Side-chain choices in a nanobody against a DUF5655 protein

The target is a DUF5655 domain-containing protein from Bacteroidota. Its site combines helical surfaces with adjoining loops and a strand, offering both hydrophobic side chains and exposed backbone.

Target sequence: MWTCPICAREFTATNQLHSCRERNLGDFLAGKSAHTVDLFDHLITEFLQLAPVKAYPTKSMIALGLKTNFAYVTQLGKNFIDVVFPFDEIYDDNLCFAKIKTVPGTNQHNHHFRMYLKEDINDEVRGFMRKSLEAES

Starting nanobody: QVQLVESGGGLVQSGDSLRLSCTASGRNLSLIIMGWYRQAPGKRRELVADIYGADGTSYADSVKGRFTISRDNTKDTVYLQMNSLKPEDTAVYYCNAYSIYDGVDYWGKGTQVTVSS

The two are predicted to dock like this:
Amino acid sequence: MWTCPICAREFTATNQLHSCRERNLGDFLAGKSAHTVDLFDHLITEFLQLAPVKAYPTKSMIALGLKTNFAYVTQLGKNFIDVVFPFDEIYDDNLCFAKIKTVPGTNQHNHHFRMYLKEDINDEVRGFMRKSLEAES
Amino acid sequence: QVQLVESGGGLVQSGDSLRLSCTASGRNLSLIIMGWYRQAPGKRRELVADIYGADGTSYADSVKGRFTISRDNTKDTVYLQMNSLKPEDTAVYYCNAYSIYDGVDYWGKGTQVTVSS
């Protein structure tokens, strides 16, 4: 467990990406549509079935973490949310990822999932959610 | 804000059992992770057990097989069943709730557990 020396918040991983300002998730979600907030809440509820994940708002996105950050909510749209899963392999035989983008010069492949409905988290997506948590155990 | 009230601590003999309870109250109880930590004199506070989702649990190695964390049907109350207690389990036990929306941990005042040899 790591305590940020600036804001005194506790995190599961050393040097966890977070906002040190008095910013909480409720403030970050303020002004978003009720549907979008409900999608976010559902995403977190699904992750909580698998592990005690935490959410860390930053200036532009919400990081999801255990020991390290394993996923990112990169956009809270009018009626959707975008979630990025960084993997060290390309998983392109699926129906759930809208695009996969490799970070130049690295083995990090950002898999982009756009969620419009709670049902968009199906067994395929849950499989990738479990995969994202494998390095955290 | 979340408030936590613990109960069930006390003085027992080695080999005895105790059951701790912790009830959460307040606003924004959505999406919280509850658990138990303990702190012995001169030591750092350490995770004992937590519970997440419907029935996901994790335990410190030192208590695995002896302690069981559980939650009632309302999910506002968690329990720590502590069996086969040892003098090394002597500590102040703290209920913890991490609020995902607030991005902070909340702590109870703690309850003393003392295990005599």
């Amino acid at each position: 467990m790591w305590t940020c020396p600036i804001c005194a918040r506790e995190f599961t991983a050393t040097n966890q990406l977070h906002s040190c300002r008095e910013r909480n998730l409720g403030d970050f979600l303020a002004g978003k549509s009720a549907h979008t907030v409900d999608l976010f809440d559902h995403l977190i509820t699904e992750f909580l079935q698998l592990a005690p994940v935490k959410a860390y708002p930053t200036k532009s996105m919400i990081a999801l973490g255990l020991k390290t950050n394993f996923a990112y909510v990169t956009q809270l749209g009018k009626n959707f949310i975008d979630v990025v899963f960084p993997f060290d392999e390309i998983y392109d035989d699926n129906l759930c990822f809208a695009k996969i983008k490799t970070v130049p010069g690295t083995n990090q492949h950002n898999h982009h999932f756009r969620m419009y409905l709670k049902e968009d988290i199906n067994d395929e997506v849950r499989g990738f959610m479990r995969k994202s948590l494998e390095a955290e155990s | 804000q979340v408030q936590l009230v613990e109960s069930g601590g006390g003085l027992v003999q080695s080999g005895d059992s105790l059951r701790l309870s912790c009830t959460a109250s307040g606003r924004n109880l959505s999406l919280i992770i509850m658990g138990w930590y303990r702190q012995a004199p001169g030591k750092r506070r350490e995770l004992v057990a937590d519970i997440y989702g419907a029935d996901g649990t994790s335990y410190a190695d030192s208590v695995k097989g002896r302690f069981t964390i559980s939650r009632d049907n309302t999910k506002d109350t968690v329990y720590l069943q502590m069996n086969s207690l040892k003098p090394e389990d002597t500590a102040v036990y703290y209920c913890n709730a991490y609020s995902i929306y607030d991005g902070v941990d909340y702590w109870g005042k703690g309850t003393q557990v003392t295990v005599s040899s």

Numbering is sequential along each chain and follows no antibody scheme. Every structure and effect described here comes from computationally predicting and assessing the interface, not from measurement.

Initially, the binder's CDR1 loop rests Leu31 and Ile33 on the target's Asp41–Pro52 stretch, and CDR2 meets the end of that stretch. CDR3 spans the site from target Leu25 to the strand at Lys54 and Ala55. Each mutant is made from, and compared with, the best design so far, called the reference. All replacements are in the binder.

1. Ser58→Asn/Asp102→Glu is computed to be unfavorable. In the reference, CDR2 Ser58 has no consistent partner and CDR3 Asp102 only grazes target Arg9 and Asn24. The mutant cannot be placed reliably on the target, which these sparse contacts do not explain, and it is discarded.

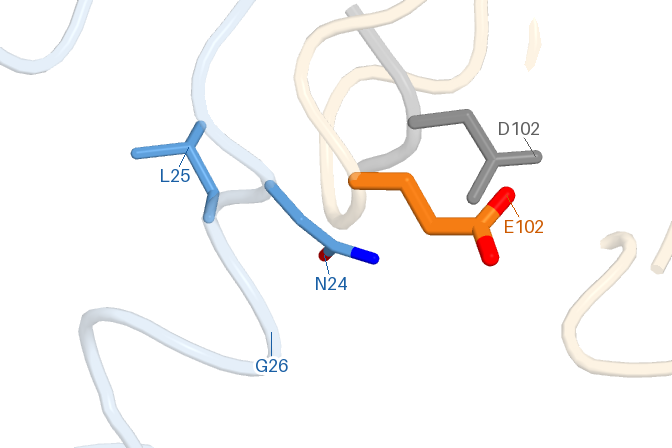
Asp102→Glu near target Asn24, Leu25 and Gly26, with the old side chain gray, the new one orange and target residues blue. Each close-up shows one of several predicted models, with close polar atoms joined by dashes; only those that persist from model to model count as bonds in the text.

2. Tyr52→Met comes out behind in the prediction, so the starting design stays. The CDR2 tyrosine lies against target Ala51 and Pro52, whereas the mutant's position is uncertain. A flexible methionine may cover this loop less well than a flat ring.

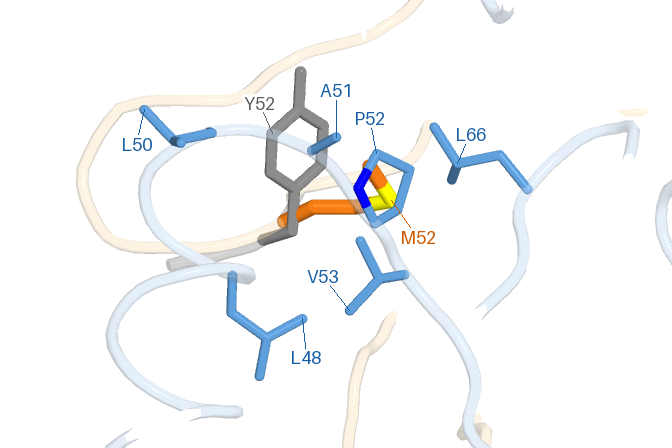
Tyr52→Met, overlaid on the earlier pose, near target Leu48, Ala51 and Pro52.

3. For Gly103→Thr, the predicted effect is positive, and the mutant becomes the reference. The CDR3 glycine merely brushes target Arg9, while threonine contacts target Asn24 and Tyr56 and hydrogen-bonds to the Leu25 backbone. Its methyl and hydroxyl groups probably add enough to outweigh a lost contact between binder Ile100 and target Ile44.

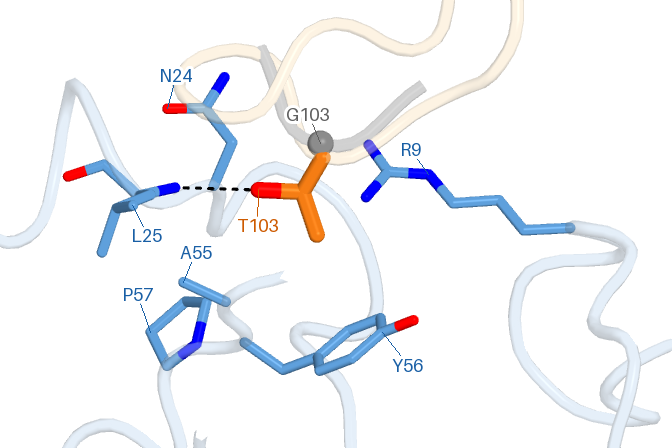
Gly103→Thr with target Arg9, Asn24, Leu25 and Tyr56.

4. Tyr98→Ala is predicted to be strongly deleterious and is rejected. This CDR3 tyrosine leans on target Lys54, whose long hydrocarbon stem suits an aromatic partner. Alanine yields no dependable binding geometry, plausibly because a methyl group cannot reach the strand.

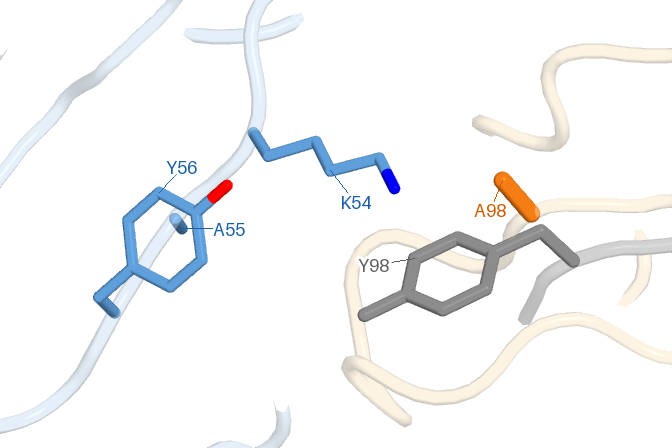
Tyr98→Ala beside target Lys54, Ala55 and Tyr56.

5. Tyr52→Asp falls far behind in the prediction and is dropped. A short, charged group replaces the ring covering target Ala51 and Pro52, and the complex becomes ill defined. Burying a carboxylate beside nonpolar side chains and backbone carbonyls is likely to be costly.

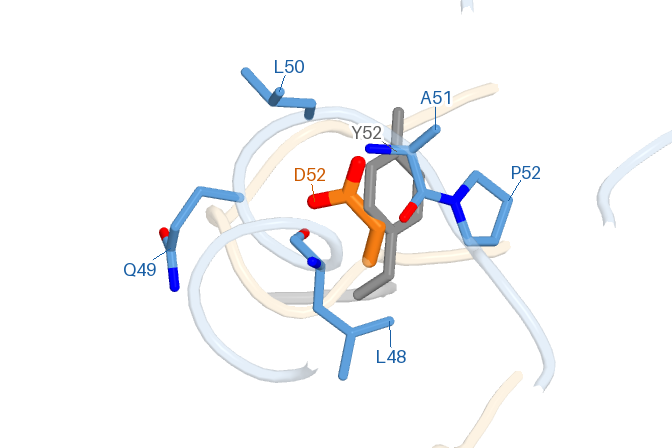
Tyr52→Asp, overlaid on the earlier pose, beside target Leu48 through Pro52.

6. Ile33→Met/Tyr52→Arg is computed to be favorable, and both replacements enter the reference. In CDR1, Met33 keeps isoleucine's contacts with target Leu48 and Pro52 and also reaches Lys54. Arg52 still covers target Ala51 and Pro52, adds contact with Leu48, and hydrogen-bonds to the Leu48 and Gln49 backbone. Binder Asp55 and Gly56 gain hydrogen bonds to target Gln49, although binder Thr103 loses its bond to target Leu25. Arginine suits the free carbonyls at a helix end, but this mutant alone cannot apportion the credit.

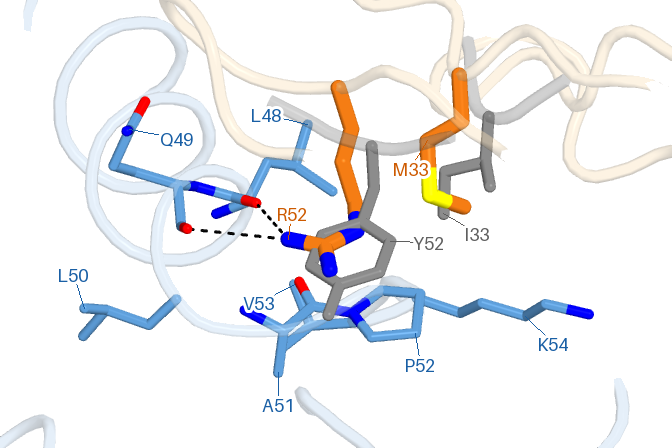
Ile33→Met/Tyr52→Arg against target Leu48 through Lys54.

7. With Arg52→Ser/Asp105→Glu, the predicted effect is strongly negative, and neither is kept. Reference Arg52 bonds to the target backbone, while CDR3 Asp105 only skims target Lys54. The mutant has no trustworthy placement. Serine is probably too short to stand in for arginine, though Glu105 may also contribute.

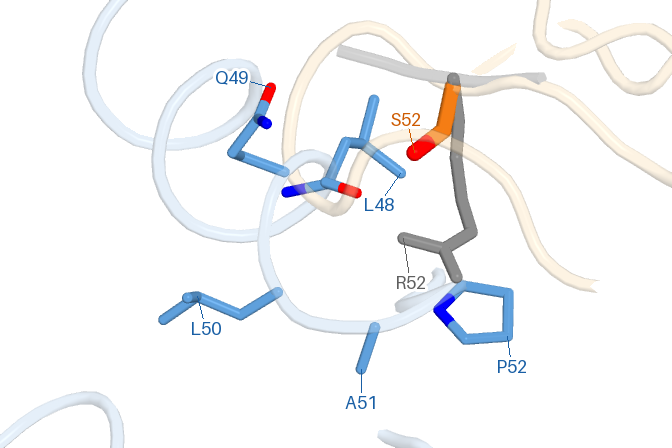
Arg52→Ser, overlaid on the earlier pose, near target Leu48 through Pro52.

8. Arg52→Tyr comes out far behind in the prediction, so arginine remains. Tyrosine preserves packing against target Leu48, Ala51 and Pro52 but lacks arginine's backbone hydrogen bonds, and binder Asp55 and Gly56 lose theirs to target Gln49. Because Met33 is unchanged, this reversal isolates the value of Arg52 and suggests that it lies in the hydrogen-bond network.

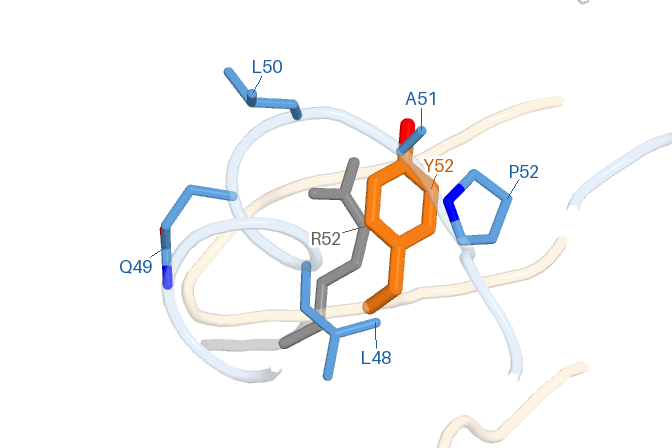
Arg52→Tyr beside target Leu48, Gln49, Ala51 and Pro52.

9. Tyr98→Met is computed to be highly unfavorable and is set aside. Without the ring against target Lys54, the binder's orientation is again unresolved. Since both alanine and methionine fare poorly, the position appears to need tyrosine's shape or hydroxyl, beyond simple hydrophobic length.

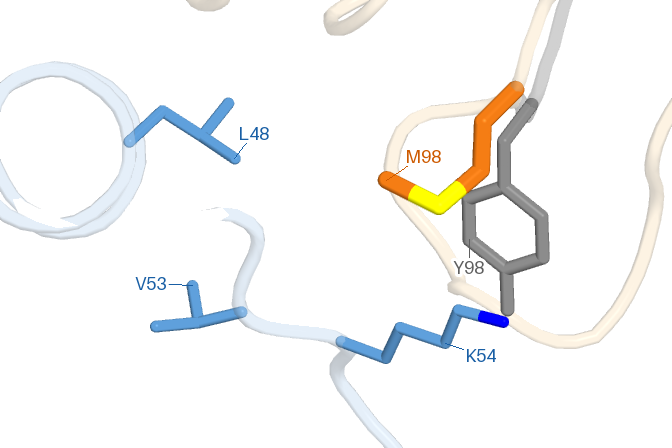
Tyr98→Met, overlaid on the earlier pose, near target Leu48, Val53 and Lys54.

10. Ala54→Arg is predicted to be beneficial and is carried forward. This CDR2 position makes a backbone hydrogen bond to target Gln49 with either side chain, so the contacts do not explain the gain. Attraction to nearby acidic target residues is one possibility.

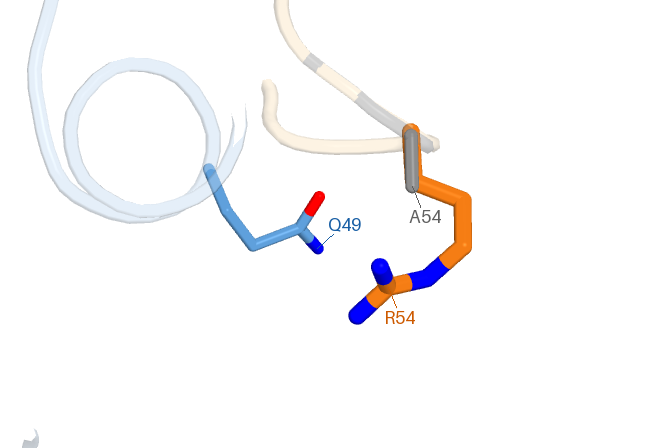
Ala54→Arg next to target Gln49.

11. Ile100→Phe comes out ahead in the prediction and joins the reference. Isoleucine at this CDR3 position touches target Ile44 and Leu48; phenylalanine retains both and extends to Val53, Lys54 and Ala55. Binder Tyr98 and Thr103 regain hydrogen bonds to the backbone of target Ala55 and Leu25, respectively, while binder Gly56 loses its bond to target Gln49. The ring seems to fill the space between helix and strand more completely.

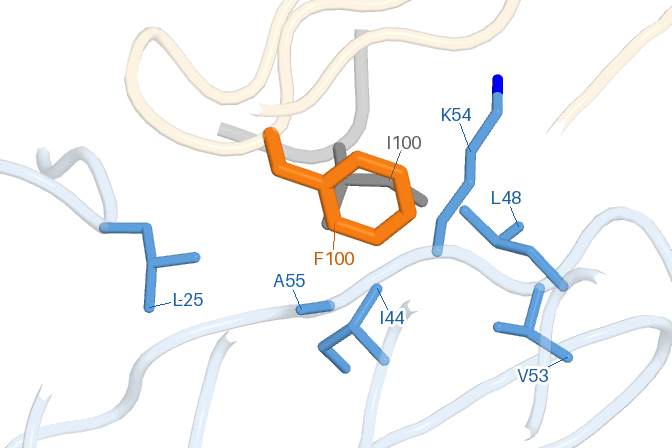
Ile100→Phe among target Ile44, Leu48, Val53, Lys54 and Ala55.

12. Phe100→Trp has a negative predicted effect, leaving phenylalanine in place. Tryptophan newly contacts target Leu25, Phe40 and Leu64 and hydrogen-bonds to the Val53 backbone, but gives up Leu48. Despite some gains elsewhere, binder Tyr101 loses packing against target Gly26 and Asp41, as does binder Arg54 against target Gln49. The larger ring may improve its own burial at its neighbors' expense.

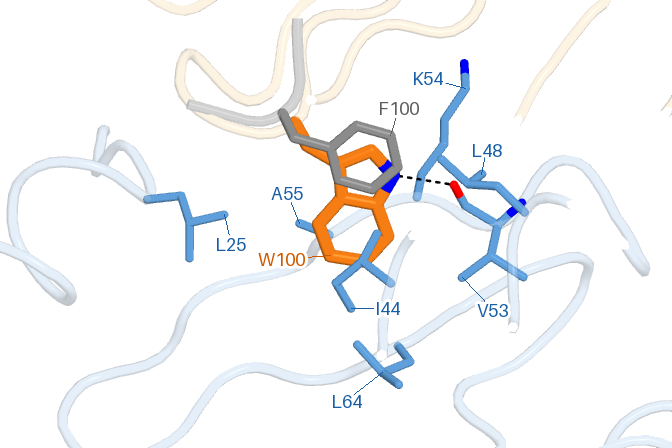
Phe100→Trp among target Leu25, Ile44, Leu48, Val53 and Leu64.

13. Gly53→Phe/Tyr101→Trp is predicted to be severely deleterious and is not retained. Reference Gly53, in CDR2, lightly touches target Thr45, Leu48 and Gln49. Tyr101, in CDR3, forms backbone hydrogen bonds with target Leu25 and Gly26, nestles against Gly26, Leu29 and Asp41, and hydrogen-bonds to Asp41. No reliable complex emerges for the mutant. Either enlargement could cause crowding, and tryptophan also lacks tyrosine's hydroxyl.

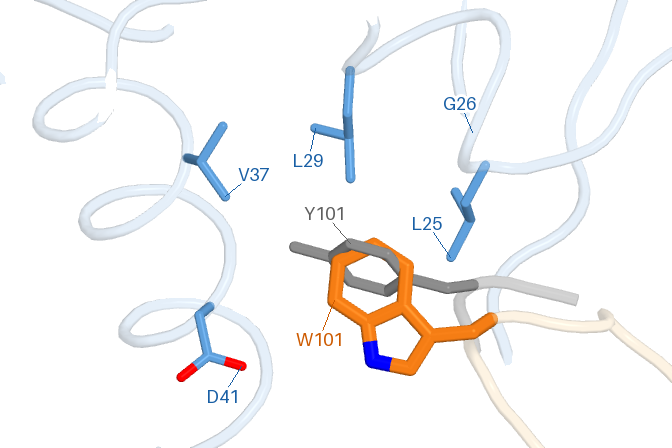
Tyr101→Trp with target Leu25, Gly26, Leu29, Val37 and Asp41.

14. Met33→Val/Asp55→Ser is computed to be markedly unfavorable, and the reference stands. Valine touches target Leu48 instead of methionine's partners, Pro52 and Lys54, while CDR2 Ser55 preserves aspartate's hydrogen bonds to target Gln49. Binder Phe100 loses target Val53, and binder Thr103 gains target Tyr56. Valine's shorter reach may be responsible, but the lost charge cannot be excluded.

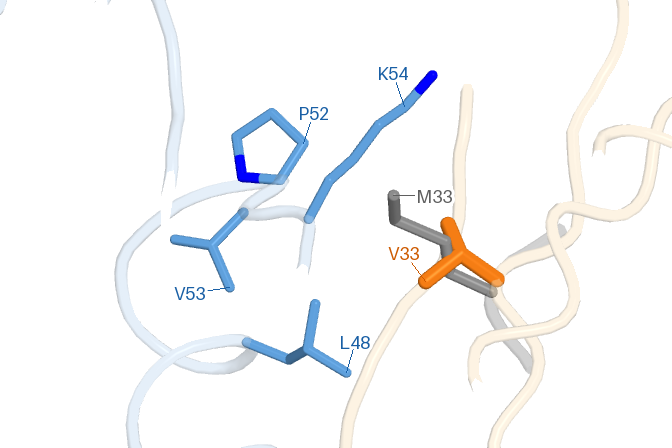
Met33→Val near target Leu48, Pro52, Val53 and Lys54.

15. For Phe100→Leu, the predicted effect is large and negative, so phenylalanine is kept. Where the ring bridges helix and strand, leucine makes only glancing contact with target Leu25, Ile44 and Ala55. Binder Met33 picks up target Leu48, but binder Tyr98 loses its bond to target Ala55. With isoleucine and tryptophan also behind phenylalanine, fit appears to matter more than hydrophobicity or size alone.

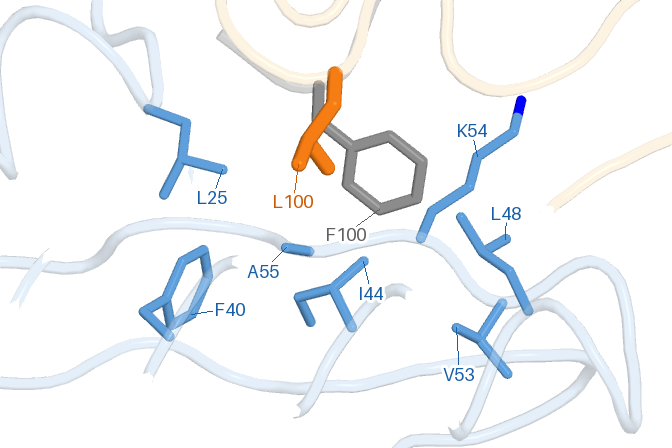
Phe100→Leu among target Leu25, Ile44, Leu48 and Ala55.

The best design overall carries Ile33→Met/Tyr52→Arg/Ala54→Arg/Ile100→Phe/Gly103→Thr. It comes out far ahead of the start in the prediction, and its interface is modelled with confidence.

Final nanobody: QVQLVESGGGLVQSGDSLRLSCTASGRNLSLIMMGWYRQAPGKRRELVADIRGRDGTSYADSVKGRFTISRDNTKDTVYLQMNSLKPEDTAVYYCNAYSFYDTVDYWGKGTQVTVSS

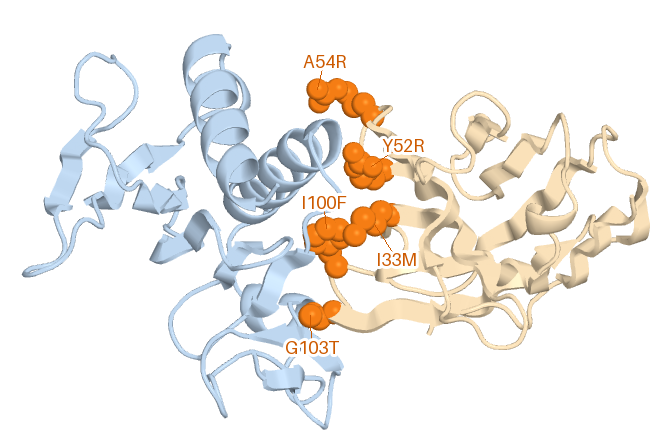
The final complex, with the target pale blue, the binder pale orange and side chains that differ from the start as orange spheres.

Against this target, the predictions favor an aromatic CDR3: Phe100 between the target's helix and strand, Tyr98 against target Lys54, and Tyr101 bonded to target Asp41 and the Leu25–Gly26 backbone. They also favor side chains that hydrogen-bond to exposed target backbone, namely Arg52 at the helix end and Thr103 beside target Leu25. Binder Leu31 and Met33 supply nonpolar packing, and Asp55 bonds to target Gln49. In the final model, binder Arg54 forms a salt bridge with target Glu46, and binder Asp105 with target Lys54.

The predictions disfavor acidic or purely nonpolar side chains at binder position 52, loss of the ring at 98, and either aliphatic or oversized residues at 100. Enlarging positions 53 and 101 together, or shortening 33 and 55 together, is also predicted to be costly.